# A helical minibinder against phosphoribosylglycinamide formyltransferase

The target is a bacterial protein annotated as phosphoribosylglycinamide formyltransferase. The structures and binding effects described here all come from computation, not measurement.

Target sequence: MDPLEPLRAICLALPEVEERLSHGEPAWFVRGRRTFVMYADHHHDDRVACWCAAPPGAQGEMVAAEPDRFFRPPYVGHRGWLGVYLDVPVDWAEVRAVVREAYRTVAPKSLVARLEG

Starting binder: SDPESYAFILKMLFRILARKYGRSPEAKRLLEQVIDEFEELARRITDEKAARELEERYFKKLERVLEENR

In silico complex, binder last:
Amino acid sequence: MDPLEPLRAICLALPEVEERLSHGEPAWFVRGRRTFVMYADHHHDDRVACWCAAPPGAQGEMVAAEPDRFFRPPYVGHRGWLGVYLDVPVDWAEVRAVVREAYRTVAPKSLVARLEG
Amino acid sequence: SDPESYAFILKMLFRILARKYGRSPEAKRLLEQVIDEFEELARRITDEKAARELEERYFKKLERVLEENR
């Protein structure tokens, strides 16, 4: 199934999120200013993935634990962003948690306070 | 670096380890118990140091369950 649609729904469910194209791929921005998730469909390799902002340590731990599902994305990987493969069986509860944490990483504290748990 | 971010990392690691090693129904149930117990205790913690200590303790608990049931 096309992973873009569930990913889009997850991103757009968060407060004040807008979708825009970034280098030809969908990306999601908080208040139109800060991207927190980027879709990457065969963008840098033959894989389908999203690149998510992440708190310090998450990239290293998750990639080390499960490298066939998580990776260091190009360009933003040096900033600790987490790549998530979407061309394998996807655990959407897991992706939702990753995307929510990406939002927490970039969003103003006032918007973060509006998250339900 | 904040407690909520550390809790996120630990919870995701629990999920990954359960996926890799929790194929036994008994091991899966024990892992779910460890995760549930952690979540219940973590909800009450607001001190960053205490949260980190709790998370490290429960990560070791998870590893023991997986090692004993592989």

The 70-residue binder lays its first helix across a site made of target helices and loops. Near the start of the chain, binder D2 and E4 form salt bridges with target R104. Binder F8, I9, M12 and I16 supply a nonpolar face, and binder R15 and R19 pair with acidic target side chains. Each step is compared with the baseline, the best design so far.

1. The change is S to R at position 5, where the binder's serine packs against target P55. As long as it is included, the binder is predicted to underperform the baseline. No reliable pose emerges, so any reason is tentative, but a long, charged side chain may fit poorly against the proline ring.

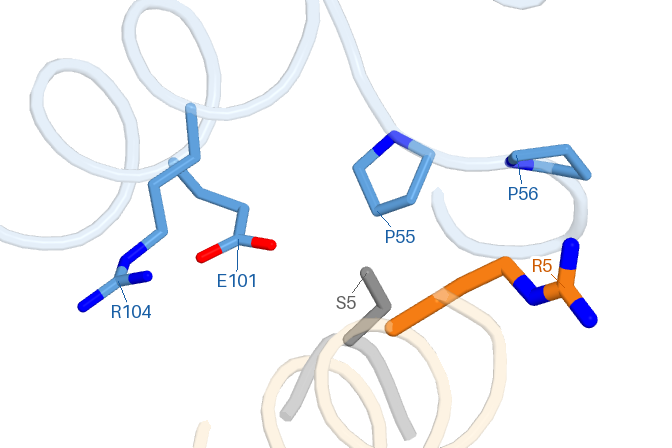
S to R at position 5 near target P55, P56, E101 and R104, with the old side chain gray, the new one orange and target residues blue. Here and below, any dashes link polar atoms that lie close in one sampled model; a bond that most other predictions lack is treated as absent in the text.

2. Binder L13 rests on target E61. What is modeled in this case is L to K at position 13, and it appears to leave binding essentially unaffected. The lysine forms a salt bridge with E61, perhaps only repaying the lost packing and the cost of shedding water. Leucine stays.

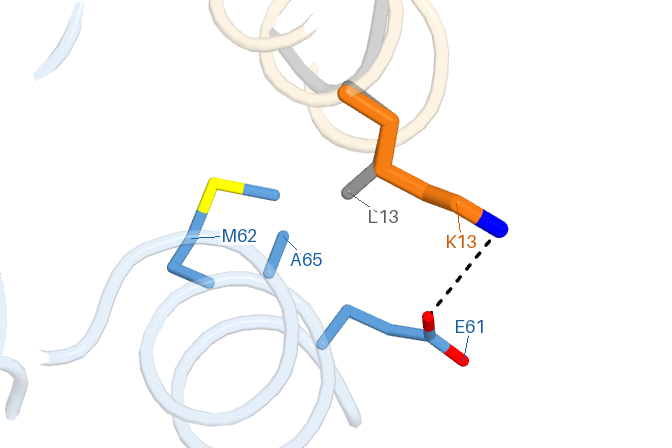
L to K at position 13, with target E61, M62 and A65.

3. This step combines I to V at position 16 with G to A at position 22. The isoleucine touches target M62, A65, E66 and F70, while the loop glycine has no steady contact. The pair renders the binder more potent in the prediction, and both are kept. V16 touches only A65 and E66, and A22 stays off the interface. Binder M12 gains target F70 and V98, although binder L13 leaves E61 and binder K20 loses its hydrogen bond to the A65 backbone. The smaller valine may let the helix settle differently, but this step cannot separate the two changes.

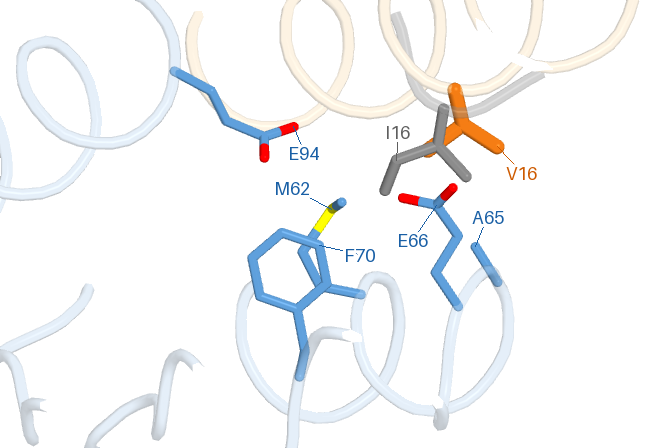
I to V at position 16, with target M62, A65, E66 and F70.

4. The changes are K to R at position 11, R to Y at position 15 and R to M at position 43. Binder K11 grazes target A97, R15 pairs with D91 and packs on E94, and R43 lies near the like-charged R100. With these included, the binder is expected to fall far below the baseline. Its placement becomes uncertain. Losing the D91 salt bridge may contribute, but no single change can be blamed.

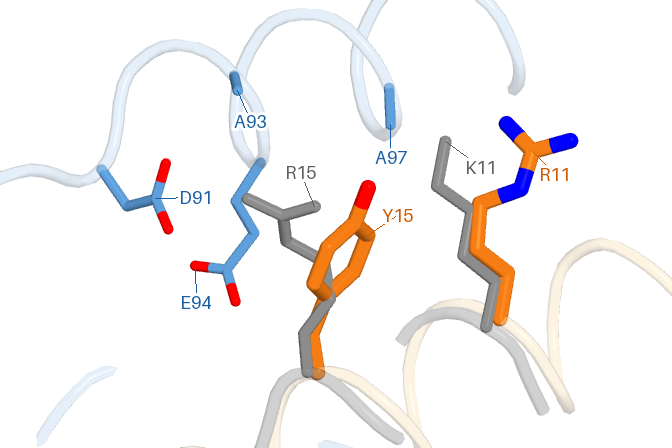
R to Y at position 15 and K to R at position 11, with target D91, A93, E94 and A97.

5. Binder E4 packs and pairs with target R104, but lies near the acidic E116. Here E to R at position 4 is modeled, and it appears to make little difference to binding. The arginine pairs with E116 and now shares its charge with R104, while binder S5 loses a hydrogen bond to target E101. Attraction and repulsion seem simply to trade places, and the baseline stands.

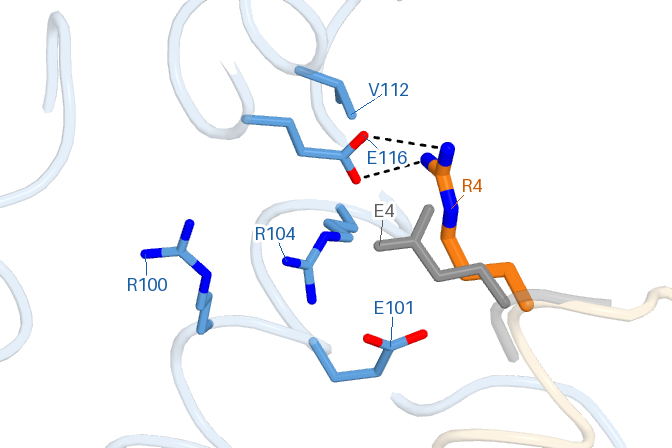
E to R at position 4, with target E101, R104 and E116.

6. Binder R19 forms salt bridges with target E66, D91 and E94, and packs against R69 despite their shared charge. The change of R to S at position 19 renders the binder far less potent in the model. No dependable pose remains. Serine is short and neutral, and presumably cannot engage this acidic cluster.

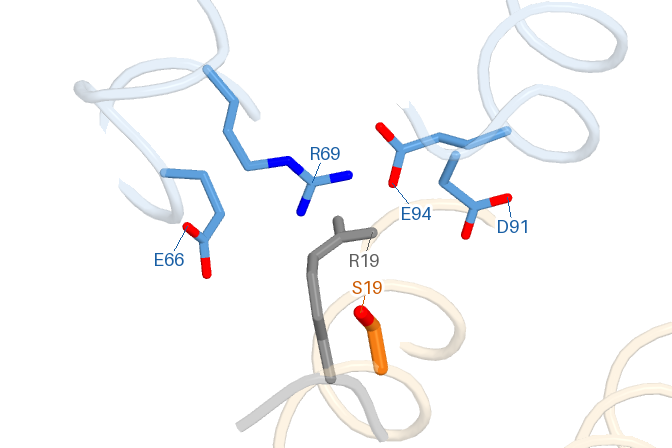
R to S at position 19, with target E66, R69, D91 and E94.

7. The change is R to Y at position 19, replacing the same partner of target E66, D91 and E94. As long as tyrosine is present, the binder is predicted to trail the baseline by a wide margin. Again the pose is unresolved. Since a small and a large neutral residue both fare badly, the positive charge probably matters more than bulk, and arginine stays.

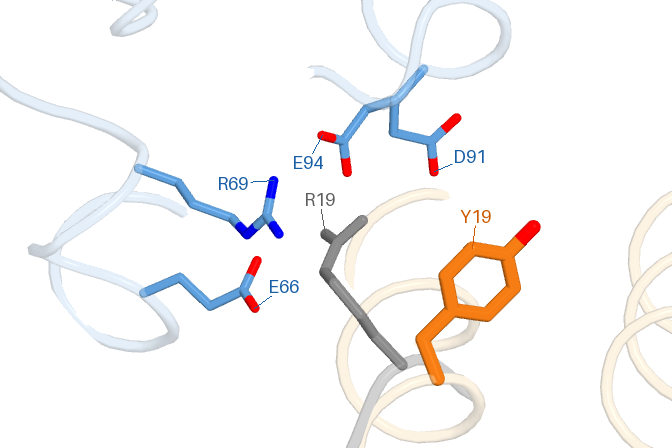
R to Y at position 19, laid onto the earlier design's pose, with target E66, R69, D91 and E94.

8. This step joins E to R at position 4, M to L at position 12 and A to K at position 18. Binder E4 pairs with target R104, M12 packs on M62, F70, E94 and V98, and A18 has no lasting contact. The modeled combination appears to enhance binding, and all three are carried forward. R4 pairs with E116, L12 keeps M62 and V98, and K18 brushes D91, while binder F8 loses target A97. Because R4 alone had little effect, the gain may come from the less flexible leucine or from added positive charge near the acids. Neither is isolated.

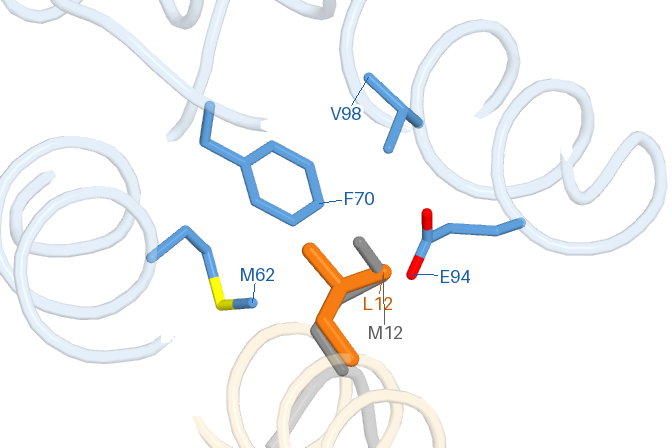
M to L at position 12, with target M62, F70, E94 and V98.

9. Binder R15 pairs with target D91 and leans on E94. The change of R to F at position 15 lowers the binder's predicted potency, and is not kept. The ring packs on D91, A93 and E94, but both this position and binder R19 lose their salt bridges to D91. In this baseline, extra packing apparently does not make up for leaving the acid unpaired.

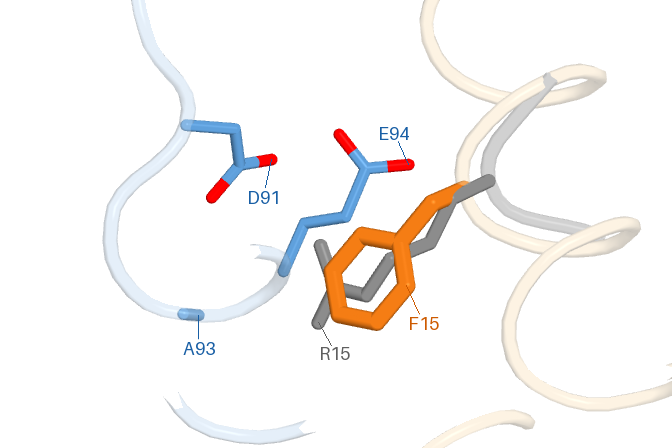
R to F at position 15, with target D91, A93 and E94.

10. The change is A to L at position 7, where the binder makes no steady contact with the target. With it included, the binder is expected to outbind the baseline, and the leucine is adopted. L7 also stays clear of the target, and the only new feature is binder R43 approaching target R100. The contacts do not explain the gain.

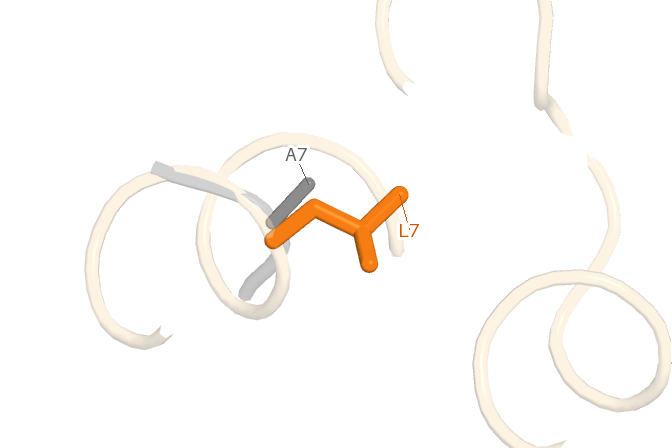
A to L at position 7, with no target residue close enough to be drawn.

11. Binder V16 packs on target A65 and E66. What is modeled is V to I at position 16, which restores the starting residue and appears to impair binding. Isoleucine regains target M62, yet the added contact brings no benefit. This suggests that the smaller side chain fits better and contributed in step 3. Valine stays.

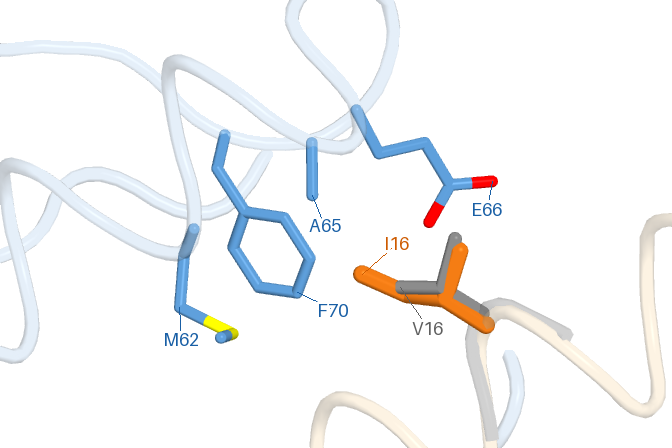
V to I at position 16, with target M62, A65, E66 and F70.

12. Binder K11 only grazes target A97. The change of K to L at position 11 renders the binder more potent by prediction, and it joins the baseline. Leucine touches A97 just as lightly, while binder R43 now packs on target R100. A nonpolar neighbor may suit the alanine better than a charge does, though the contacts offer little evidence.

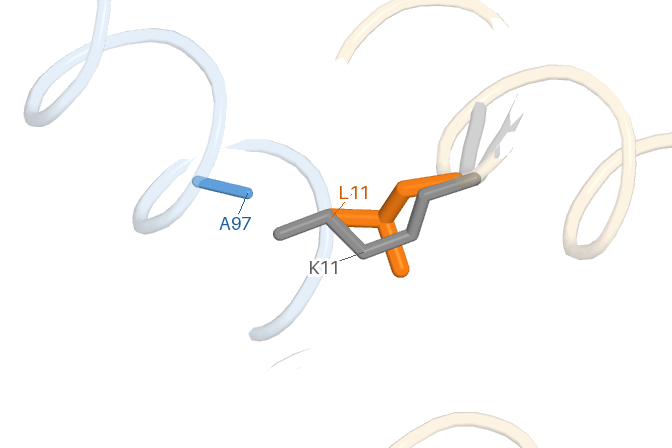
K to L at position 11, with target A97.

13. The change is F to L at position 8, where the binder's ring packs on target P55, V98 and E101. As long as it is included, the binder is predicted to underperform the baseline severely. Leucine keeps P55 and E101 and touches A97, but loses V98. A new salt bridge from binder R4 to E101 does not compensate. The broad aromatic ring probably fills space that leucine cannot, and it is retained.

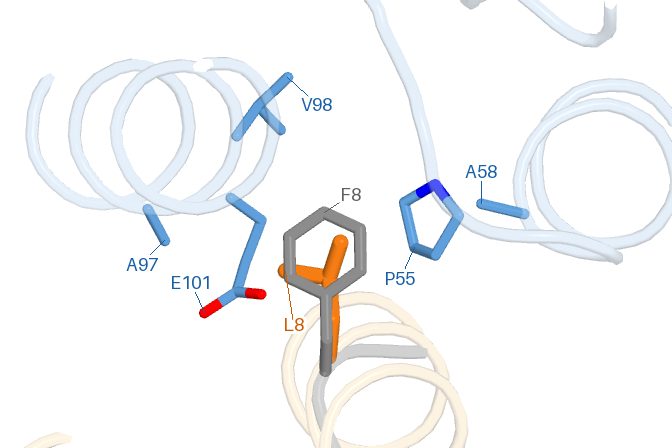
F to L at position 8, with target P55, A97, V98 and E101.

14. Binder R43, on the second helix, packs against the like-charged target R100. Here R to A at position 43 is modeled, and binding appears about the same. Alanine just reaches target E116, and binder K18 pairs with D91. Relief from repulsion may offset the lost packing, or this peripheral contact may matter little. The baseline is unchanged.

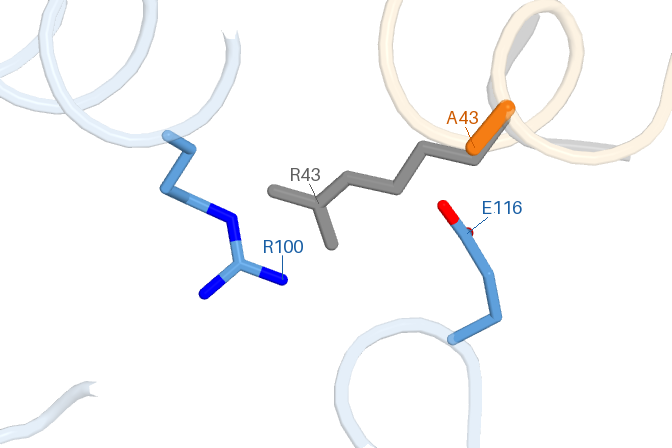
R to A at position 43, with target R100 and E116.

15. This step couples R to F at position 15 with R to K at position 44. Binder R15 pairs with target D91 and packs on E94, while R44 has no steady contact. Together they render the binder neither more nor less potent in the model, and neither is kept. As in step 9, F15 packs on D91, A93 and E94, and binder R19 loses D91. This time binder K18 pairs with that acid, which may explain the milder result. However, the baseline also differs, and K44, though off the interface, is not tested alone.

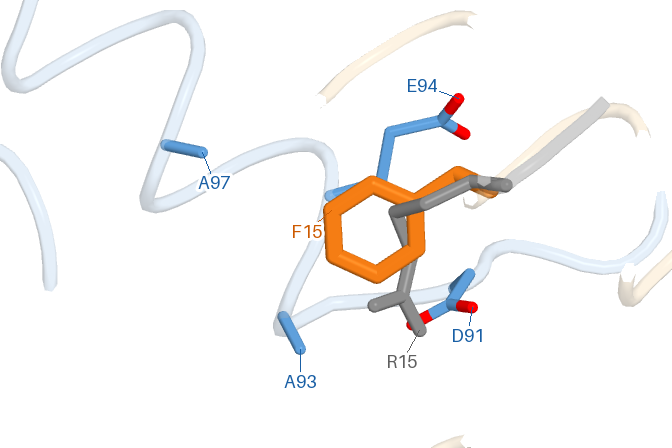
R to F at position 15, with target D91, A93, E94 and A97.

16. The changes are S to M at position 1, I to V at position 9 and D to S at position 36. Of the old residues, only I9 steadily touches the target, at G57, A58 and E61. With these included, the binder is expected to track the baseline closely. V9 gives up G57, M1 picks it up and S36 makes no lasting contact, so the packing may merely be redistributed. None is adopted.

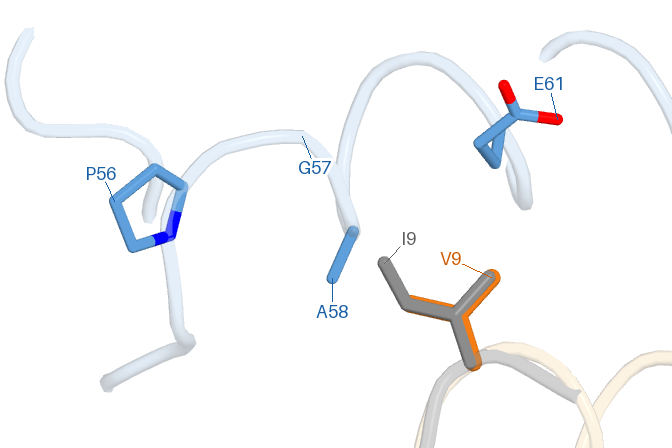
I to V at position 9, with target G57, A58 and E61.

The best design is the baseline from step 12, carrying R4, L7, L11, L12, V16, K18 and A22. It has a confidently modeled interface and is predicted to bind far better than the starting design.

Final binder: SDPRSYLFILLLLFRVLKRKYARSPEAKRLLEQVIDEFEELARRITDEKAARELEERYFKKLERVLEENR

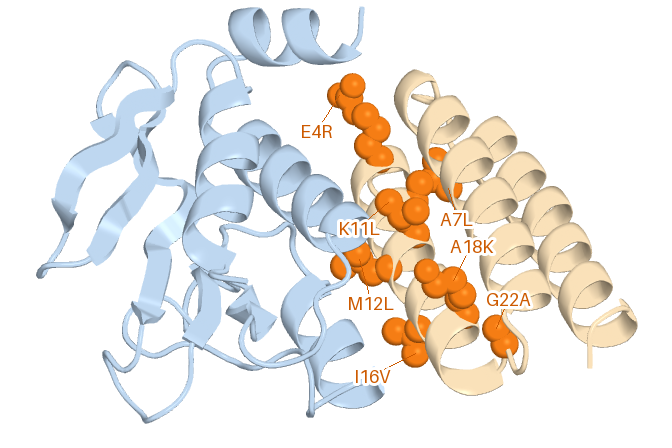
The whole final complex, with the target pale blue, the binder pale orange and side chains that differ from the start as orange spheres.

For this target, the predictions favor a helix with a well-fitted nonpolar face and positive charge at one end. Binder position 8 wants an aromatic ring against target P55, V98 and E101, and position 19 wants arginine among target E66, D91 and E94. Arginine at binder position 15 helps keep D91 paired. Valine is preferred to isoleucine at position 16, and leucine to alanine at 7 and lysine at 11, though the reasons for those two leucines are unclear. Leucine at position 12 is compatible with target M62 and V98, while positions 4, 13 and 43 tolerate the substitutions tried singly. The predictions argue against arginine at position 5, a smaller side chain at 8, a neutral one at 19, and leaving target D91 without a charged partner.